Q: The target is a pentapeptide repeat-containing protein from Oerskovia: MTTVPPRIKRLRAGVRTAGDAAVLGAEERRHDERFEGADLSHTDLSDITFERCDLVGLSLHQADLRAATFSESRLERIDAPVLSAPRSVWHDVVLDGSRIGSAELYESGWRSVELVDCKLGYVNLRGATIRDLRLTRCTVDELDLTNAQATRVAFEDTAVDHLVLASARLVHVDLRGAVLRRITSIERLAGATVSPAQLVDLAPLFAAELGIRVEG

The starting minibinder is: LTKDDLKELLEMKKNFQKRFPDYLDDLDDDDDDDDDRRRRRRRRDDIKEAFRPAFQRRIEERMEDMRRRR

A model of the two together, with the target as the first chain:
């Protein structure tokens, strides 16, 4: 064997107390709360910790989430034309039904995360460390893994228009459930798995990288 | 910059521009209240002002990557 799938921890249902999003601020530690329907745009949430929280129907447009931590938490219907969460930590998280235009997530840490039914524009994961990530029924315009280390990543019914792999290190990255159009630094696909049909689709990119001309 | 580099930058511009209309459509509300119209305009301006520097940052990062390949 072969490709090892991501190990995704199932979030446990628990009692969540209604939280007041209006009082959220930097460096707070919140746990076992549910925050609904708030506009947190431009809010300073740097270094905030959410543990066992539900974040539902929130706008995080240009909220400052630098070094924020999400642990054992569910984020649903998040709207963020620009999400700013560099060096953030995402452990045991589900992001569901969300729309993000430009996500700044450089140098972030990911462990046991599932993105479901999300519409994502540019996802900047430069320098990130990713362990156990699954994207299901998502669309991604660009997934930038420059200088990232990714272990056990899978895609299901997901379109990734542009995959950027400059200096990436991939281990057990299963691309068979992704529809890919462009790959930058295709030589960095070492450690990824593709299907035979995908290999046929990608052949022109491999030929171009090797300087092989293809003429009819 | 090579011809292929320029094509990549143009494709990034096209994709970024597609995202902008998506967010504007969500702000389209048929409420005729003047206060609601001012609120919608402020939201549109806020989103517009955020996308411009985000896009510029992505372009600058990509151009730096292209320079490093040489």
């Amino acid at each position: 064997m072969t490709t090892v799938p991501p190990r995704i921890k199932r979030l446990r249902a628990g009692v969540r107390t209604a939280g007041d999003a209006a009082v959220l601020g930097a460096e707070e530690r919140r746990h076992d709360e549910r925050f609904e329907g708030a506009d947190l745009s431009h809010t300073d949430l740097s270094d905030i910790t959410f543990e066992r929280c539900d974040l539902v129907g929130l706008s995080l447009h240009q909220a400052d989430l630098r070094a924020a931590t999400f642990s054992e938490s569910r984020l649903e219907r998040i709207d963020a034309p620009v999400l700013s969460a560099p060096r953030s930590v995402w452990h045991d998280v589900v992001l569901d039904g969300s729309r993000i235009g430009s996500a700044e997530l450089y140098e972030s840490g990911w462990r046991s995360v599932e993105l479901v039914d999300c519409k994502l524009g540019y996802v900047n994961l430069r320098g990130a460390t990713i362990r156990d990530l699954r994207l299901t029924r998502c669309t991604v315009d660009e997934l930038d893994l420059t200088n990232a280390q990714a272990t056990r990543v899978a895609f299901e019914d997901t379109a990734v228009d542009h995959l950027v792999l400059a200096s990436a290190r991939l281990v057990h990255v299963d691309l068979r459930g992704a529809v890919l159009r462009r790959i930058t630094s295709i030589e960095r696909l070492a450690g990824a798995t593709v299907s035979p049909a995908q290999l046929v689709d990608l052949a022109p990119l491999f030929a171009a990288e090797l300087g092989i001309r293809v003429e009819g | 910059l090579t011809k292929d580099d320029l094509k990549e930058l143009l494709e990034m511009k096209k994709n970024f521009q597609k995202r902008f209309p998506d967010y504007l459509d969500d702000l389209d509300d048929d409420d005729d209240d003047d206060d609601d119209r001012r609120r919608r305009r402020r939201r549109r301006d806020d989103i517009k002002e955020a996308f411009r520097p985000a896009f510029q940052r992505r372009i600058e990062e990509r151009m730096e990557d292209m320079r490093r390949r040489r």

A: All structures and binding effects here are computed, not measured, and may be mistaken.

Q: Does the binder gain from N to S at position 15, R to L at 57 and E to G at 64?

A: No, it is predicted to lose binding, and the start remains the running best. N15 only grazes target Y122, D141 and D161, and the others lack steady contacts. With no reliable pose, the cause is unclear, though glycine may loosen the second helix.

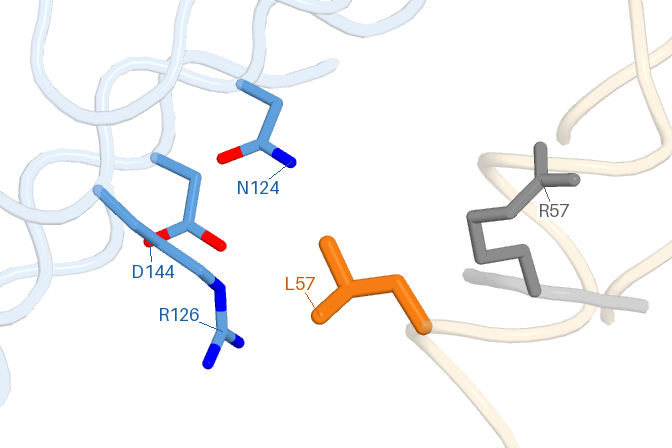
R to L at position 57, overlaid on the earlier pose, with the old side chain gray, the new orange, and target N124, R126 and D144 blue. Throughout, dashed lines are the polar contacts of just the one model drawn; a bond that most other predictions lack is treated as absent in the text.

Q: Does R to Y at position 58 hurt binding?

A: Yes, predicted binding falls. R58 forms salt bridges with target E142 and D144. The variant cannot be placed confidently, but a neutral ring presumably suits this acidic patch less well.

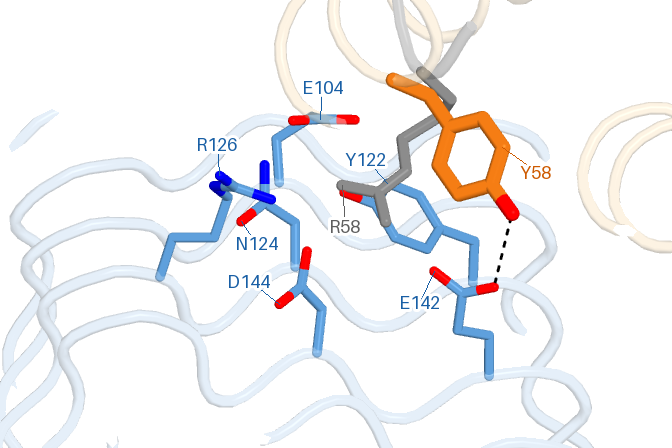
R to Y at position 58, near target E142 and D144.

Q: Would you keep F to M at position 16 with R to I at 19?

A: Keep them; predicted binding improves, making this the running best. M16 still rests against target Y122, without the backbone hydrogen bond. I19 gives up arginine's bonds to target D141 and L120, and lies against G101, G121 and Y122. Removing a positive charge beside target K119 may help, but neither replacement is isolated.

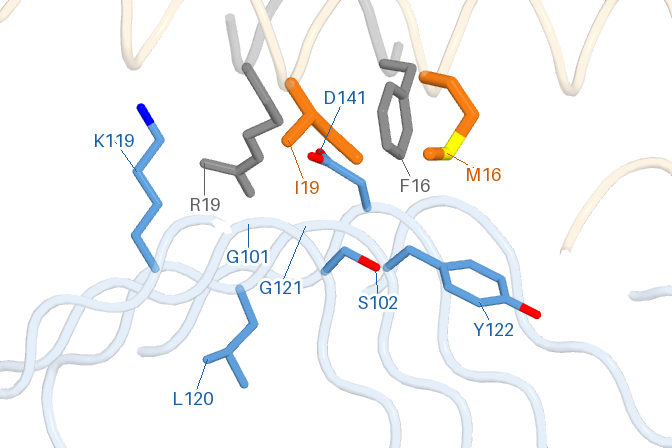
F to M at position 16 and R to I at 19, with target K119, G121 and Y122.

Q: Is K to R at position 18, with A to G at 50 and P to E at 53, a gain?

A: Yes, a predicted gain, and all three carry forward. R18 retains the salt bridge to target D141, which binder I19 now also touches. G50 has less contact with target Q62 and V82 than alanine, and E53 just brushes Q62. Removing proline might steady the helix; the contacts explain little.

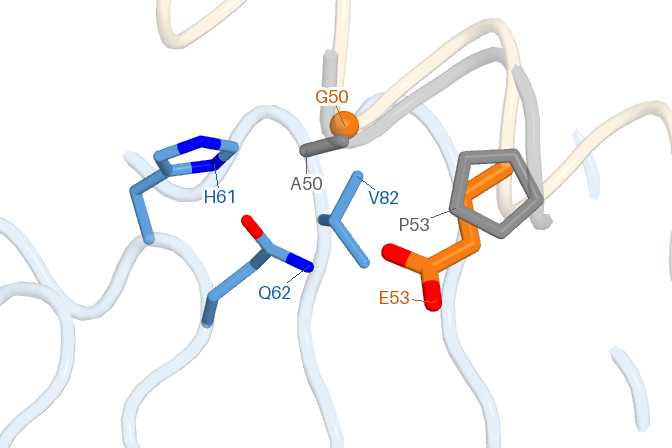
A to G at position 50 and P to E at 53, with target H61, Q62 and V82.

Q: Do E to R at position 11, D to A at 22 and E to N at 53 hurt?

A: No, modelled binding is essentially unchanged, so the running best stands. Salt bridges from E11 to target R181 and from D22 to target K119 disappear, as does E53's light contact, suggesting these are dispensable.

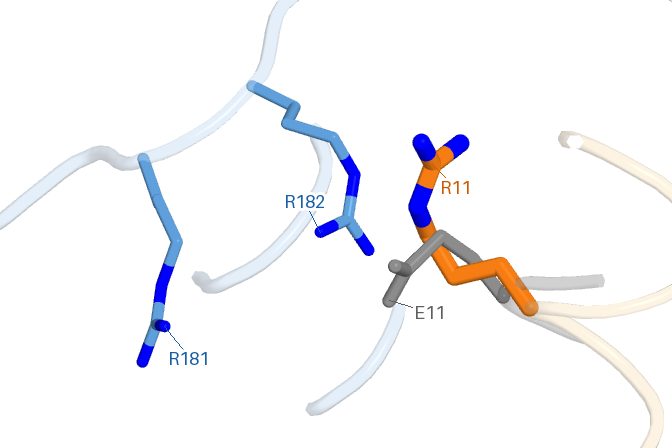
E to R at position 11, beside target R181 and R182.

Q: Would you keep or drop R to K at position 62?

A: Either way; predicted binding hardly shifts, and arginine stays. Lysine remains near the positive target R126 and loses the salt bridge to E142, which apparently adds little.

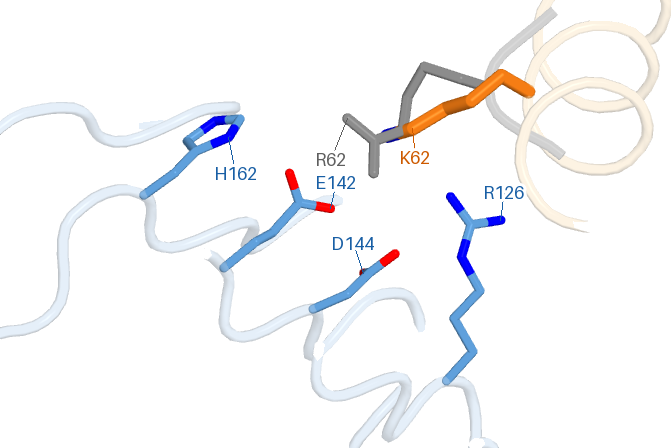
R to K at position 62, with target R126 and E142.

Q: Does binding gain from F to K at position 51, E to W at 61 and D to E at 65?

A: No, a large loss is predicted, without a dependable pose. F51 covers target P81 and G101, where a charge is probably unwelcome. Tryptophan could also disrupt E61's contacts with target N124 and R126, and position 65 normally pairs with R126, so the blame may be shared.

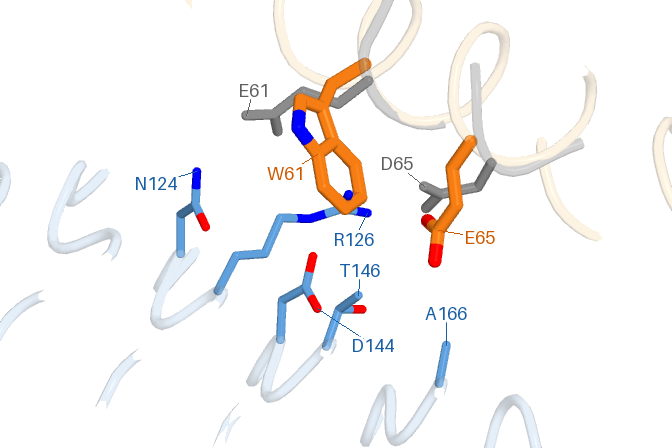
E to W at position 61 and D to E at 65, overlaid on the earlier pose near target N124 and R126.

Q: Does D to Y at position 46 hurt?

A: Yes, severely in the prediction. D46 hydrogen-bonds to target H42 and has a backbone hydrogen bond with H61. No trustworthy pose emerges for tyrosine, which may be too bulky for this polar spot.

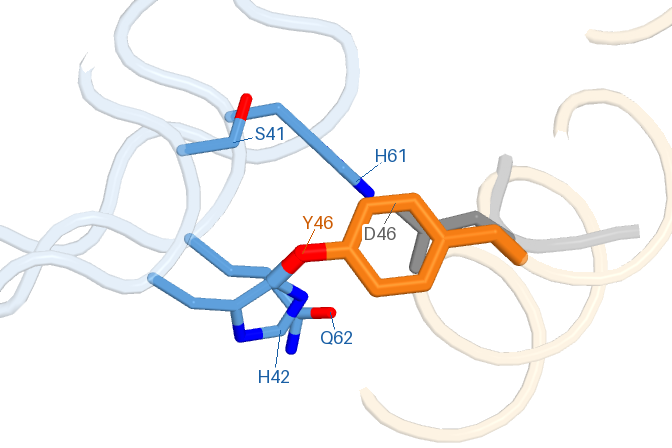
D to Y at position 46, beside target H42 and H61.

Q: Would you keep E to A at position 8, G to K at 50 and E to P at 53?

A: Drop them; predicted binding suffers greatly and the pose is uncertain. The old residues only skim the target. Lysine might crowd target H61, Q62 and V82, or the returning proline might strain the helix.

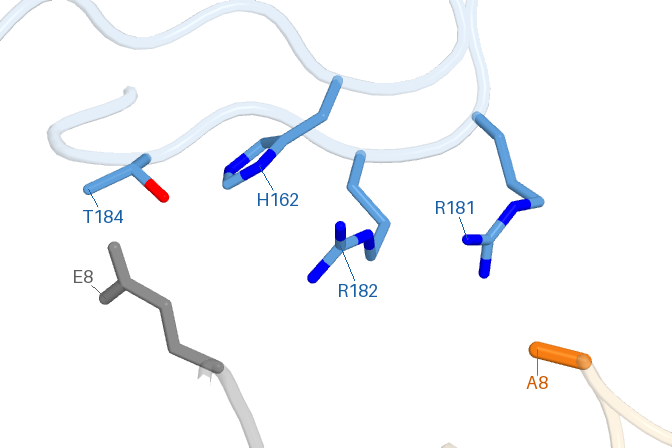
E to A at position 8, overlaid on the earlier pose near target H162, R182 and T184.

Q: Is R to K at position 58 with D to E at 65 a gain?

A: No, computed binding weakens. K58 still pairs with target E142 and touches Y122, but loses D144. E65 keeps the bridge to target R126, while binder E61 stops resting against it. Arginine's broader charged tip may serve better, though either replacement could be responsible.

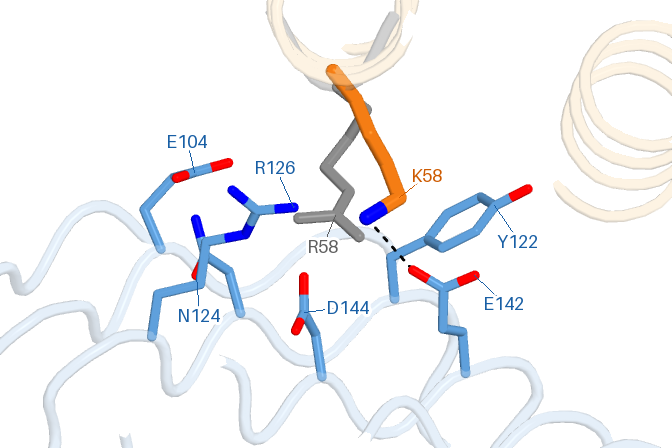
R to K at position 58, with target Y122, E142 and D144.

Q: Does E to I at position 11 hurt?

A: No, predicted binding is about the same, and E11 stays. Isoleucine keeps contact with target R182 but loses the bridge to R181, which again looks unimportant.

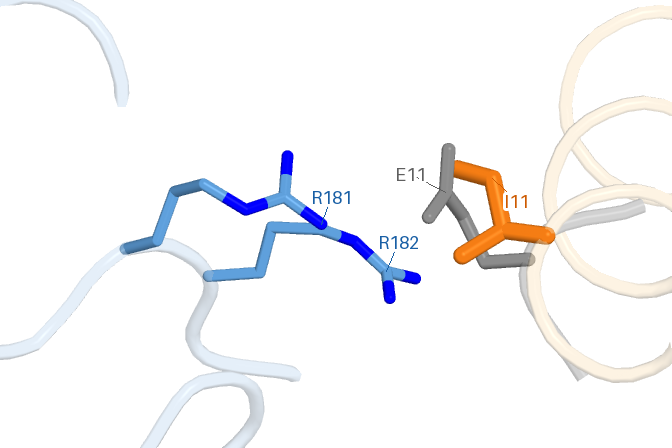
E to I at position 11, beside target R181 and R182.

Q: Keep or drop D to R at position 46, E to T at 61 and R to Y at 62?

A: Drop them; expected binding falls sharply, leaving no convincing pose. The design removes side chains that meet target H42, N124 and E142. The earlier tyrosine result makes position 46 a suspect.

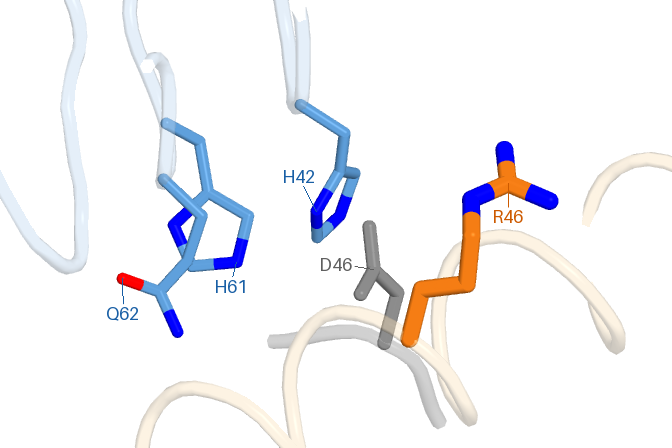
D to R at position 46, near target H42, H61 and Q62.

Q: Do D to Y at position 22, F to Y at 51 and R to M at 57 bring a gain?

A: No, a predicted loss. Y22 touches target K119 without the salt bridge, Y51 keeps target G101 but leaves P81, and M57 loses a faint contact with target E104. The hydroxyl at 51 may suit a nonpolar patch poorly, but it is not tested alone.

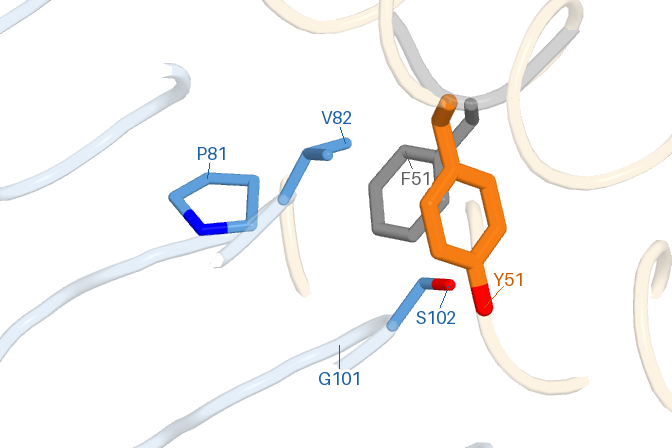
F to Y at position 51, with target P81 and G101.

Q: Do E to Q at position 8, M to W at 16 and R to W at 62 hurt?

A: No, modelled binding holds level, and none is adopted. W16 lies against target S102 and Y122, Q8 and W62 lack steady contacts, and binder R58 loses its bridge to target D144. Gains and losses may cancel.

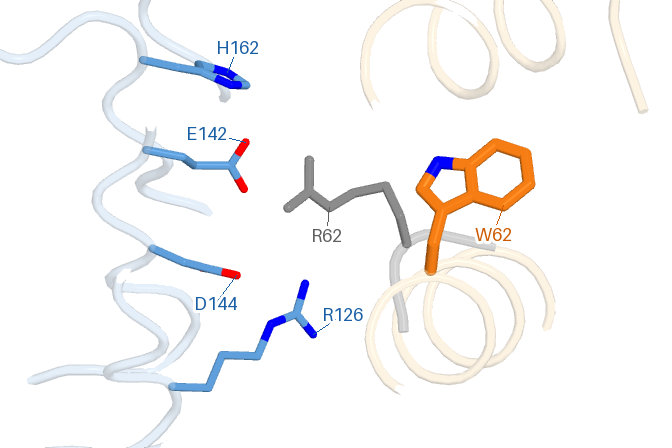
R to W at position 62, near target R126 and E142.

Q: Would you keep F to E at position 51?

A: Drop it; predicted binding suffers badly. The pose is unresolved, but burying a carboxylate where the ring meets target P81 and G101 would probably be costly.

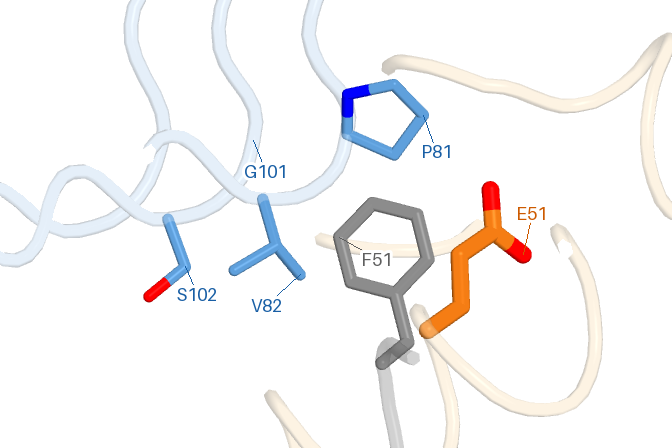
F to E at position 51, with target P81, V82 and G101.

Q: Is F to L at position 51 a gain?

A: Yes, it gains predicted binding and becomes the running best. Leucine retains target P81 and G101 and adds V82, suggesting that a branched hydrophobic side chain fits better than a flat ring. Among other shifts, binder N15 gains a hydrogen bond to target Y122.

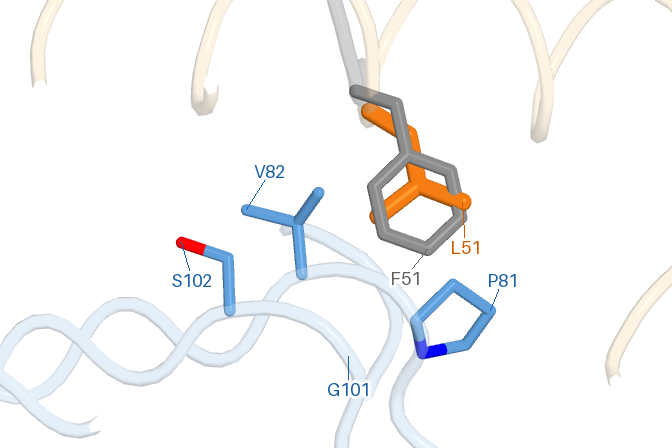
F to L at position 51, with target P81, V82 and G101.

Q: Do D to S at position 46, R to V at 58 and D to W at 65 hurt?

A: Yes, the predicted damage is large. S46 loses target H42, V58 loses target E142 and D144, and W65 loses target R126. Stripping these polar links from the second helix together probably explains it.

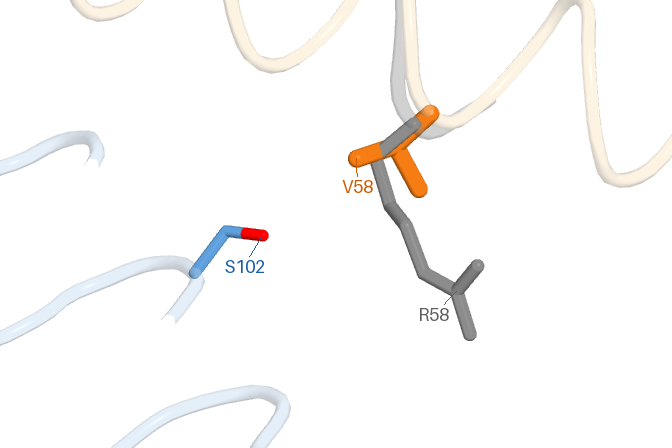
R to V at position 58 near target S102, with the old binder overlaid on the new pose.

Q: Would you keep L to Q at position 27, I to T at 47 and E to Q at 61?

A: Keep them; predicted binding improves, giving a new running best. Position 27 stays off the target, T47 still meets target P81, and Q61 touches target R126 without the salt bridge. The pose shifts, bringing binder N15 against target D141 and binder M16 against target G101 while other contacts lapse. No single replacement can take the credit.

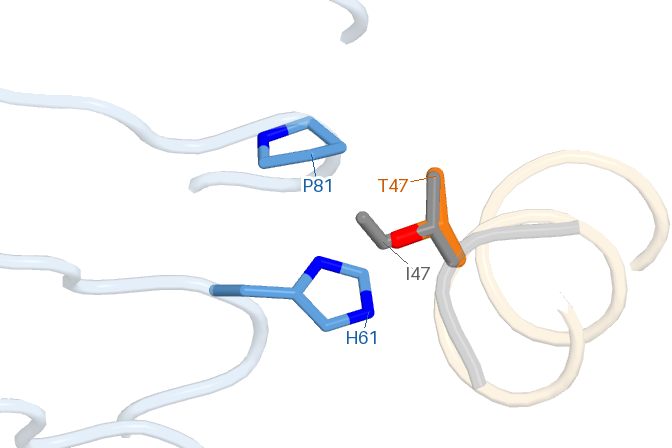
I to T at position 47, with target H61 and P81.

Q: Which design is best overall?

A: That last one, predicted to bind far better than the start: LTKDDLKELLEMKKNMQRIFPDYLDDQDDDDDDDDDRRRRRRRRDDTKEGLREAFQRRIEQRMEDMRRRR

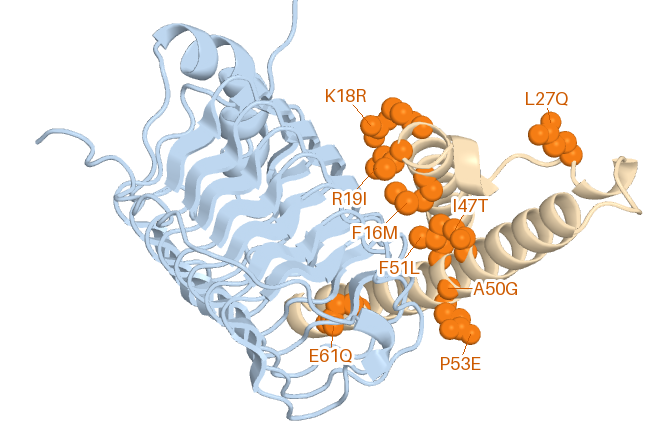
The final complex, with the target pale blue, the binder pale orange and side chains that differ from the start as orange spheres.

Q: What does this target want from a binder?

A: The predictions favor nonpolar packing flanked by polar anchors. Single replacements make the clearest case for leucine at binder position 51 against target P81 and V82, aspartate at 46 beside target H42, and arginine at 58 facing target E142.

With less separate evidence, they favor hydrophobic M16 near target Y122 and I19 near target R99 and K119, plus salt bridges from R18 to target D141 and from D65 to target R126. Binder F20 and Y23 also cover target P81, but are never varied. Salt bridges from binder positions 11 and 62 look optional.

Avoid charge at binder position 51, bulk at 46 and giving up arginine at 58. More tentatively, keep 50 small and leave proline out of 53.